# Mutations in a minibinder against dephospho-CoA kinase

The binder covers a largely helical surface of dephospho-CoA kinase from Bacteroidota, where hydrophobic side chains lie among several lysines. All structures and binding outcomes here are computed, and none is measured.

Target sequence: MISLLKRNKINMFIVGITGGIGSGKSFVSAIFRHLGIPIFDADSEAKLLMSRNLTVKNKLIGVLGKDTILQDGSLNKKFIAAIIFNDKSKLQEVNNIVHPATLNAFKNWAQNQKSNYVLFESAILFESKSNEVTDVVITVTAPENIRIQRVIKRDGSIKQKVLQRMNQQWSENEKKGKADYIIINNEKKMLLPQILKIHTLINKKRSDNF

Starting binder, 78 residues: MKLTREEFKEILEEVFGDDEASSFVDILDALLSDEEFQVVASAVKKWIENSDDDDDKIAEDLVKGFFFIIILFGDDDD

Predicted structure:
Amino acid sequence: MISLLKRNKINMFIVGITGGIGSGKSFVSAIFRHLGIPIFDADSEAKLLMSRNLTVKNKLIGVLGKDTILQDGSLNKKFIAAIIFNDKSKLQEVNNIVHPATLNAFKNWAQNQKSNYVLFESAILFESKSNEVTDVVITVTAPENIRIQRVIKRDGSIKQKVLQRMNQQWSENEKKGKADYIIINNEKKMLLPQILKIHTLINKKRSDNF
Amino acid sequence: MKLTREEFKEILEEVFGDDEASSFVDILDALLSDEEFQVVASAVKKWIENSDDDDDKIAEDLVKGFFFIIILFGDDDD
Repeated sequence: MISLLKRNKINMFIVGITGGIGSGKSFVSAIFRHLGIPIFDADSEAKLLMSRNLTVKNKLIGVLGKDTILQDGSLNKKFIAAIIFNDKSKLQEVNNIVHPATLNAFKNWAQNQKSNYVLFESAILFESKSNEVTDVVITVTAPENIRIQRVIKRDGSIKQKVLQRMNQQWSENEKKGKADYIIINNEKKMLLPQILKIHTLINKKRSDNF
Repeated sequence: MKLTREEFKEILEEVFGDDEASSFVDILDALLSDEEFQVVASAVKKWIENSDDDDDKIAEDLVKGFFFIIILFGDDDD
């Protein structure tokens, strides 16, 4: 609430859109694009900053070493992957370089858009704390019960870890509770009616704050 | 010795649920070459086996790493 009031002095209404791996977040974003809404793909921008932005590249080389960049100037993806899974402090350092740079690129991009609102698309919106710059958040989700209906072998250690993970799905449900809108992409519900309803509600919420 | 998809899934099930482990295996298999998959899977195996952190902390950190794989290896259209 207080953040939203302060953002009314920034001149762009920012809608975050997120979803788990394989949720169909990009397909939902494409439908918003057909409605004329500008979309910033934070994941694609992060990749471009790592491969093309000189400041970001030099910082990454400082953390990961000179083999981070191949002779053709592209990212040495296999080398990077090997390091970040073998040294979690380097994973943290890389994230602390890439996510702020992506957010700054977004802010510059958003200032130039002529629209009632823009979408900030990120698979890691909450994890990167990028939701803090958004006015509202849309979460694209698949139903949890499909994941639970799969066969679970009666092995005590595996079963206990599944039950512990289900309890932390309440933490995932808390992330859904942090979202202002939820789009269910389960192949049974139509996406377009959900998106159009949310589009109308966003425009009303923006209008109420101006 | 190379890790099979099933062996890697079983390793991930140490810190993830069955559905989550299957999903991460499927995503890594779709995005990575066989050699790249083995590099990531072997490193994750060592991480899980050698970490002093609890399973929830390991899972949280691994999710951050897997999202980074999607950024590095994912298509712009995905």

The starting binder uses mainly helices 3 and 4. Its Val40, Ala43, Val44, Trp47, Leu62, Phe66 and Ile69 surround target Phe85, while its Phe68 and Leu72 reach target Met50. Each candidate is made from and compared with the template, the best design so far.

## L72K

L72K gives a large predicted loss. In the template, binder Leu72 in helix 4 rests against target Met50, Lys77 and Ile80, with backbone hydrogen bonding to target Lys47 and Lys77. The candidate cannot be placed reliably on the target. Lysine probably sacrifices hydrophobic packing while bringing positive charge close to the target's lysines. The template is unchanged.

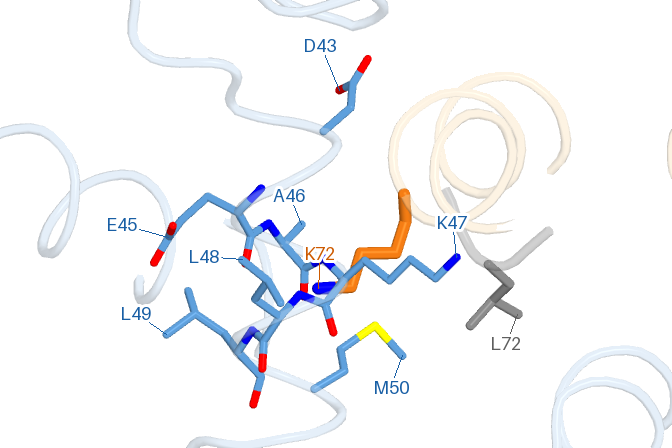
L72K is overlaid on the earlier pose near target Lys47 and Met50, with the old side chain gray, the new one orange and target residues blue. In every panel, a dashed line is a polar contact in that particular model; the text goes by what most predictions agree on, which may be fewer bonds.

## V44L and D55G

This candidate scores far below the template and is dropped. Binder Val44 in helix 3 touches target Phe85, whereas binder Asp55 in helix 4 has no steady partner. No dependable pose emerges after mutation. Leucine may fit poorly beside the ring, or glycine may destabilize helix 4, but the effects cannot be separated.

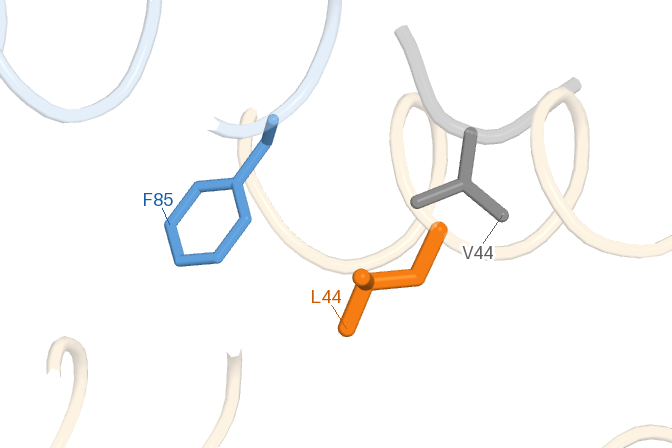
V44L is shown beside target Phe85.

## L62D

Predicted binding is much weaker with L62D. Binder Leu62 in helix 4 helps enclose target Phe85, and with aspartate there the binding mode becomes uncertain. The likely cause is the cost of removing water from a carboxylate next to a nonpolar ring. Leucine stays.

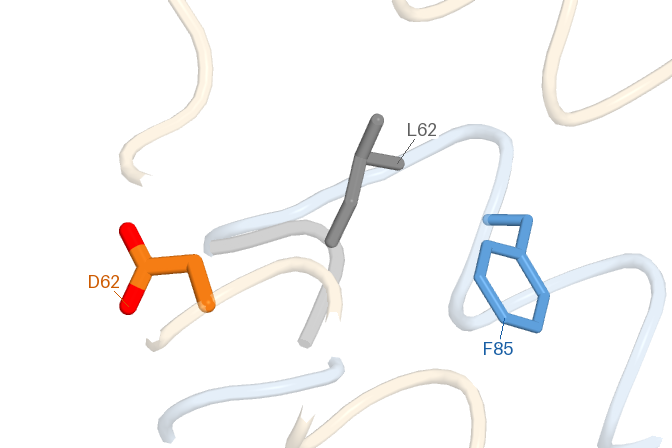
L62D is superimposed on the earlier pose at target Phe85.

## F67Y

F67Y is predicted to improve binding. Binder Phe67 in helix 4 contacts target Ile21, Ile124 and Glu127, of which the tyrosine keeps only Ile124. The pose shifts: binder Phe24 and Ile70 leave target Ile21, and binder Asp19 stops packing against target Arg147. In exchange, binder Phe68 reaches target Leu91, Asn95 and Val98. The benefit of the added hydroxyl may therefore be indirect, through better seating of the neighboring ring. This candidate becomes the template.

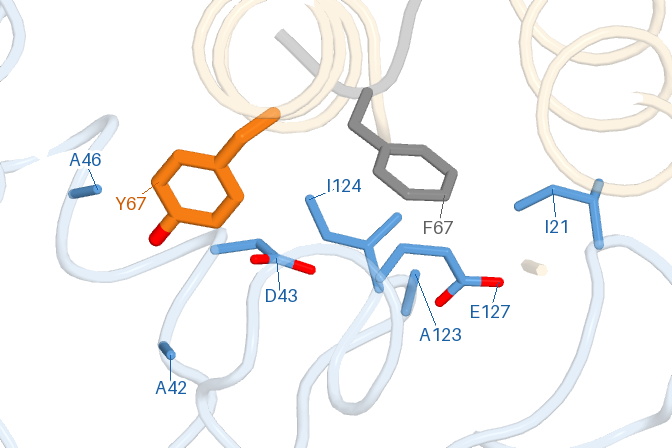
F67Y is shown among target Ile21, Asp43, Ile124 and Glu127.

## I70K and I71Q

Together, I70K and I71Q cause a large predicted loss. In the template's helix 4, Ile70 lies against target Ala123 and Ile124, and Ile71 against target Ala46. The new lysine finds no steady partner, and the glutamine only grazes target Asp43, Ala46, Lys47 and Met50. The shifted pose adds a salt bridge from binder Asp61 to target Lys88 but draws binder Phe68 away from target Asn95 and Val98. Lost nonpolar packing plausibly outweighs the additions, and neither mutation is kept.

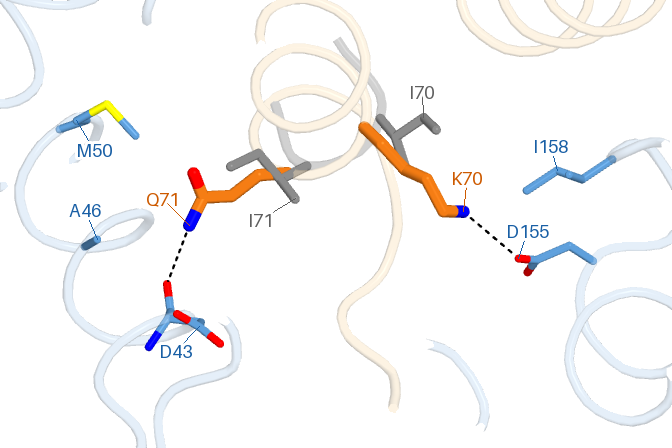
I70K and I71Q are shown with target Asp43, Ala46, Met50, Asp155 and Ile158, with the old binder laid onto the new pose.

## F68Y, I71L and F73Y

These helix 4 mutations yield a predicted gain. Binder Tyr68 loses target Ile84 but keeps target Met50, Leu91, Val94, Asn95 and Val98, and now hydrogen-bonds to Asn95. Binder Leu71 retains target Ala46 and adds target Asp43. Binder Tyr73 stays on target Lys77, trading contact with target Ala81 for a hydrogen bond to the backbone of target Lys78.

As the pose shifts, binder Tyr67 meets target Asp43, and the backbone of binder Gly74 hydrogen-bonds to target Lys47. The tyrosines appear to add polar anchoring to aromatic packing, although no single mutation can be credited. All three enter the template.

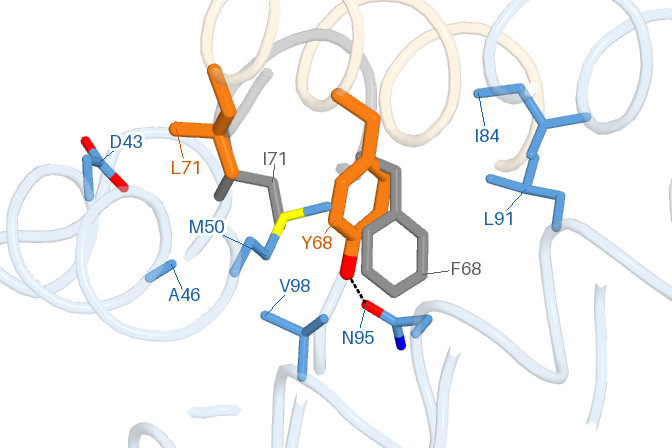
F68Y and I71L are shown with target Asp43, Ala46, Met50, Leu91 and Asn95.

## W47I and L72R

W47I with L72R is predicted to impair binding severely. Binder Trp47 in helix 3 spans target Phe85, Lys88 and Leu91, and binder Leu72 lies against target Lys77 and Ile80. The candidate has no trustworthy pose. Isoleucine may be too small to replace the indole, and arginine, like lysine earlier, puts positive charge beside target Lys77. The pair is discarded.

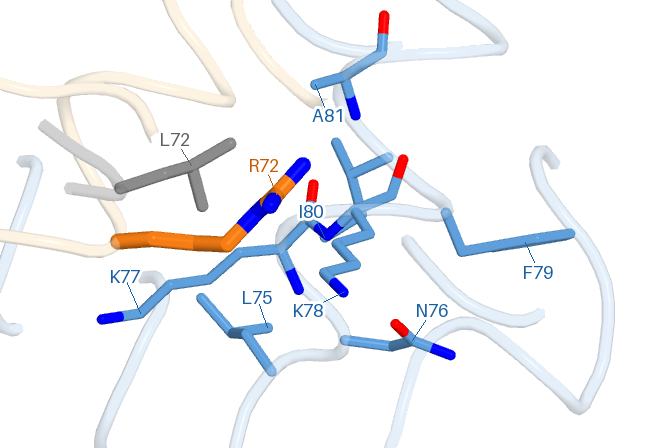
L72R is overlaid on the earlier pose near target Leu75, Lys77 and Ile80.

## A43D, D53R and D61E

The candidate carrying A43D, D53R and D61E scores far below the template. In a shifted pose, binder Asp43 touches target Phe85 as the alanine did, now setting a charge against the ring. Binder Arg53, in a loop, loses the aspartate's salt bridge to target Lys88. Binder position 61 only brushes target Leu91 before and after. The first two mutations are thus the likelier causes, and the template stands.

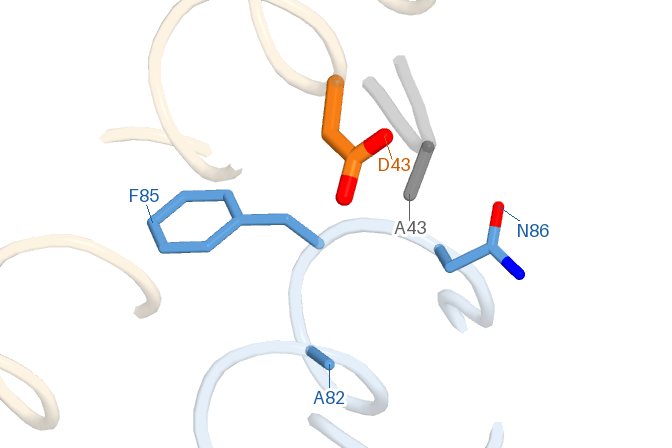
A43D is shown near target Ala82, Phe85 and Asn86.

## D19E and K64I

Predicted binding is stronger with D19E and K64I, and the pose moves. Binder Lys64 in helix 4 contacts target Leu91, while isoleucine there also reaches target Asn95 and Glu127. In helix 2, the salt bridge from binder Asp19 to target Arg147 gives way to contact between Glu19 and the like-charged target Glu144. That exchange looks unfavorable, so broader packing by Ile64 is the more plausible source of the gain, though it is not tested alone. Both mutations are carried forward.

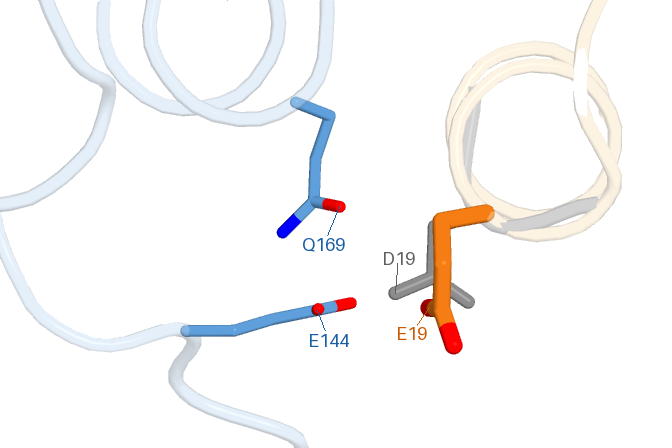
D19E is shown near target Glu144 and Gln169, with the old binder laid onto the new pose.

## I70A

I70A leaves predicted binding about the same. In the current template, binder Ile70 no longer has a steady target contact, and alanine has none either, which probably explains the tolerance. Binder Glu19 also stops packing against target Glu144. The template keeps isoleucine.

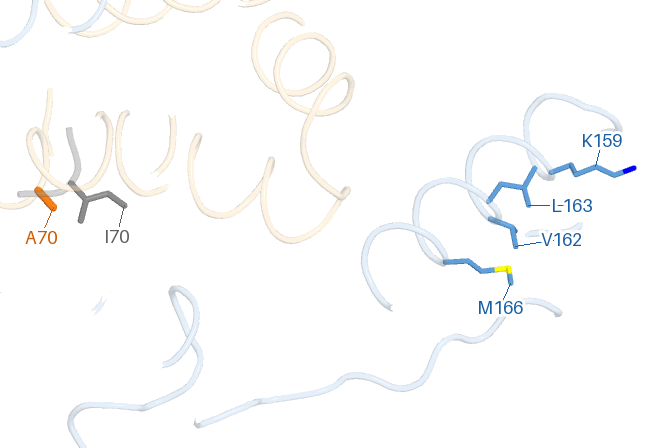
I70A is shown with target Lys159, Val162, Leu163 and Met166.

## V40L and I70Y

This pair scores about level with the template and is not adopted. Binder Leu40 in helix 3 touches target Phe85 just as valine does, and binder Tyr70 finds no lasting partner. Contact between binder Val39 and target Ala82 is lost. The extra bulk apparently adds no useful packing.

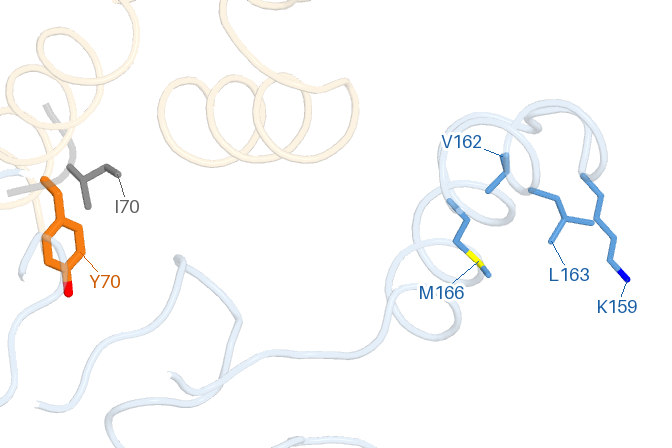
I70Y is shown with target Lys159, Val162, Leu163 and Met166.

## D53E and I69M

D53E and I69M bring no clear predicted change. Binder Glu53 preserves the salt bridge to target Lys88, suggesting that charge matters more than length here. Binder Met69 in helix 4 keeps the isoleucine's contact with target Phe85 but not with target Ala81. In the shifted pose, binder Glu19 gains target Arg147, while binder Val39 and Tyr68 lose target Ala82 and Leu91, respectively. The template is retained.

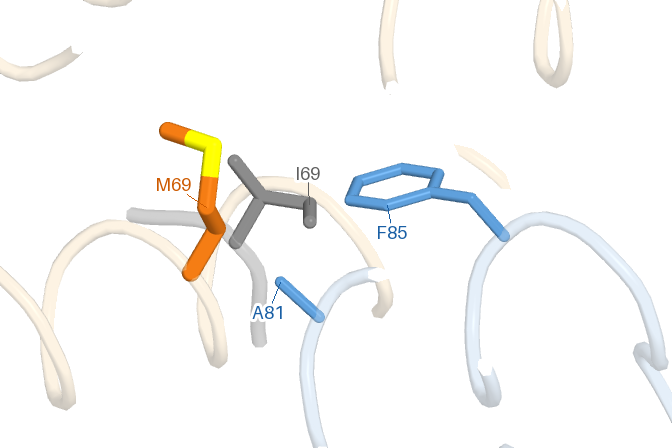
I69M is shown beside target Ala81 and Phe85.

## V44I

Predicted binding is essentially unchanged by V44I, and valine stays. Either side chain contacts target Phe85, and the like-charge approach of binder Glu19 to target Glu144 disappears without evident benefit. Because an added carbon is tolerated here, the earlier loss with V44L and D55G more likely reflects leucine's shape or the glycine than size alone.

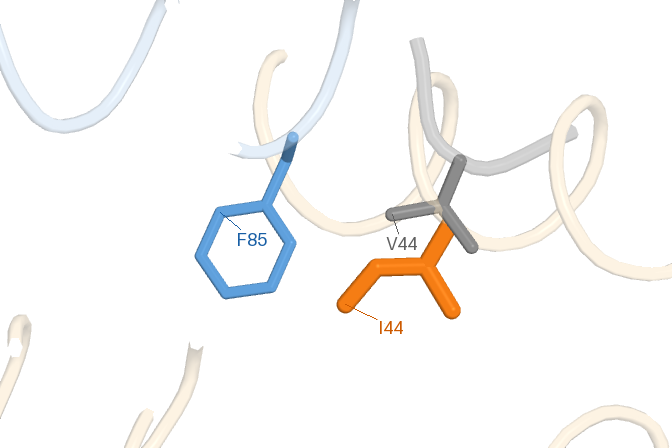
V44I is shown beside target Phe85.

## L71S and G74Q

Predicted binding is weaker with L71S and G74Q. Binder Leu71 covers target Asp43, Ala46 and Met50, whereas serine only skims target Lys47 and Met50. In the loop after helix 4, binder Gln74 loses the glycine's backbone hydrogen bond to target Lys47. Either loss could contribute, and a new contact from binder Tyr67 to target Ala46 does not appear to compensate. Neither mutation is kept.

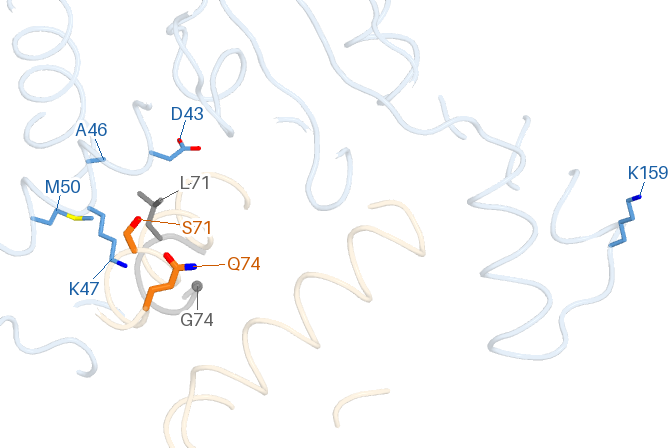
L71S and G74Q are shown with target Asp43, Ala46, Lys47 and Met50.

## E60A and Y68R

A large predicted loss follows E60A and Y68R. In the template's helix 4, Glu60 touches target Glu127 and forms a salt bridge with target Lys129. Binder Tyr68 sits among target Met50, Leu91, Val94 and Val98 and hydrogen-bonds to target Asn95. The candidate's placement is unreliable, but alanine cannot form the salt bridge, and arginine probably suits the mostly nonpolar pocket poorly. The template is unchanged.

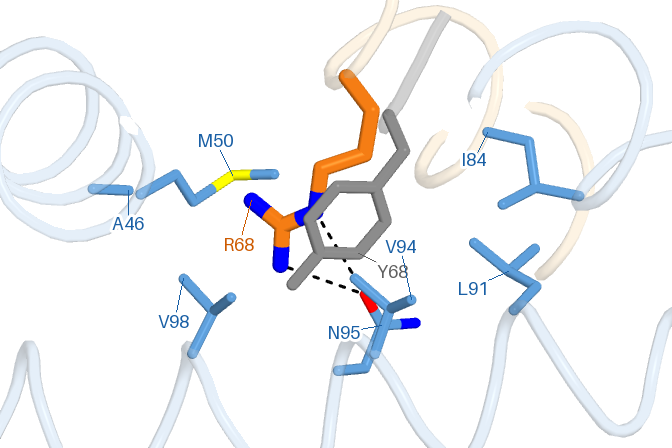
Y68R is shown among target Met50, Leu91, Val94, Asn95 and Val98.

## The final design

The best design carries D19E, K64I, F67Y, F68Y, I71L and F73Y. Its predicted binding is much stronger than that of the starting binder, and its interface is modelled with confidence.

Final sequence: MKLTREEFKEILEEVFGDEEASSFVDILDALLSDEEFQVVASAVKKWIENSDDDDDKIAEDLVIGFYYIILLYGDDDD

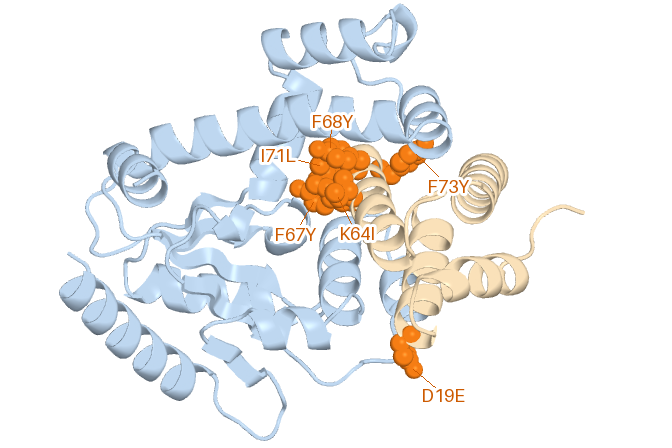
The final complex is shown with the target pale blue, the binder pale orange and the side chains that differ from the start as orange spheres.

## What the predictions favor

The predictions favor a nonpolar enclosure for target Phe85, built from binder positions 40, 43, 44, 47, 62, 66 and 69. Leu40, Ile44 and Met69 are tolerated without gain. Aspartate is disfavored at 62 and possibly at 43.

Along binder helix 4, the favored pattern is aliphatic side chains at 64, 71 and 72 and tyrosines at 67, 68 and 73. In the final model, these tyrosines combine packing with hydrogen bonds to target Asp43, Asn95 and the Lys78 backbone, respectively, although only Tyr67 is tested alone. Binder position 70 accepts alanine or tyrosine once it lacks a steady contact.

Around this core, evidence from combined mutations supports acidic binder residues at 53 and 60, facing target Lys88 and Lys129, and glycine at 74. The predictions argue against positive charge at binder position 72 and, less directly, against arginine at 68 and polar side chains at 71.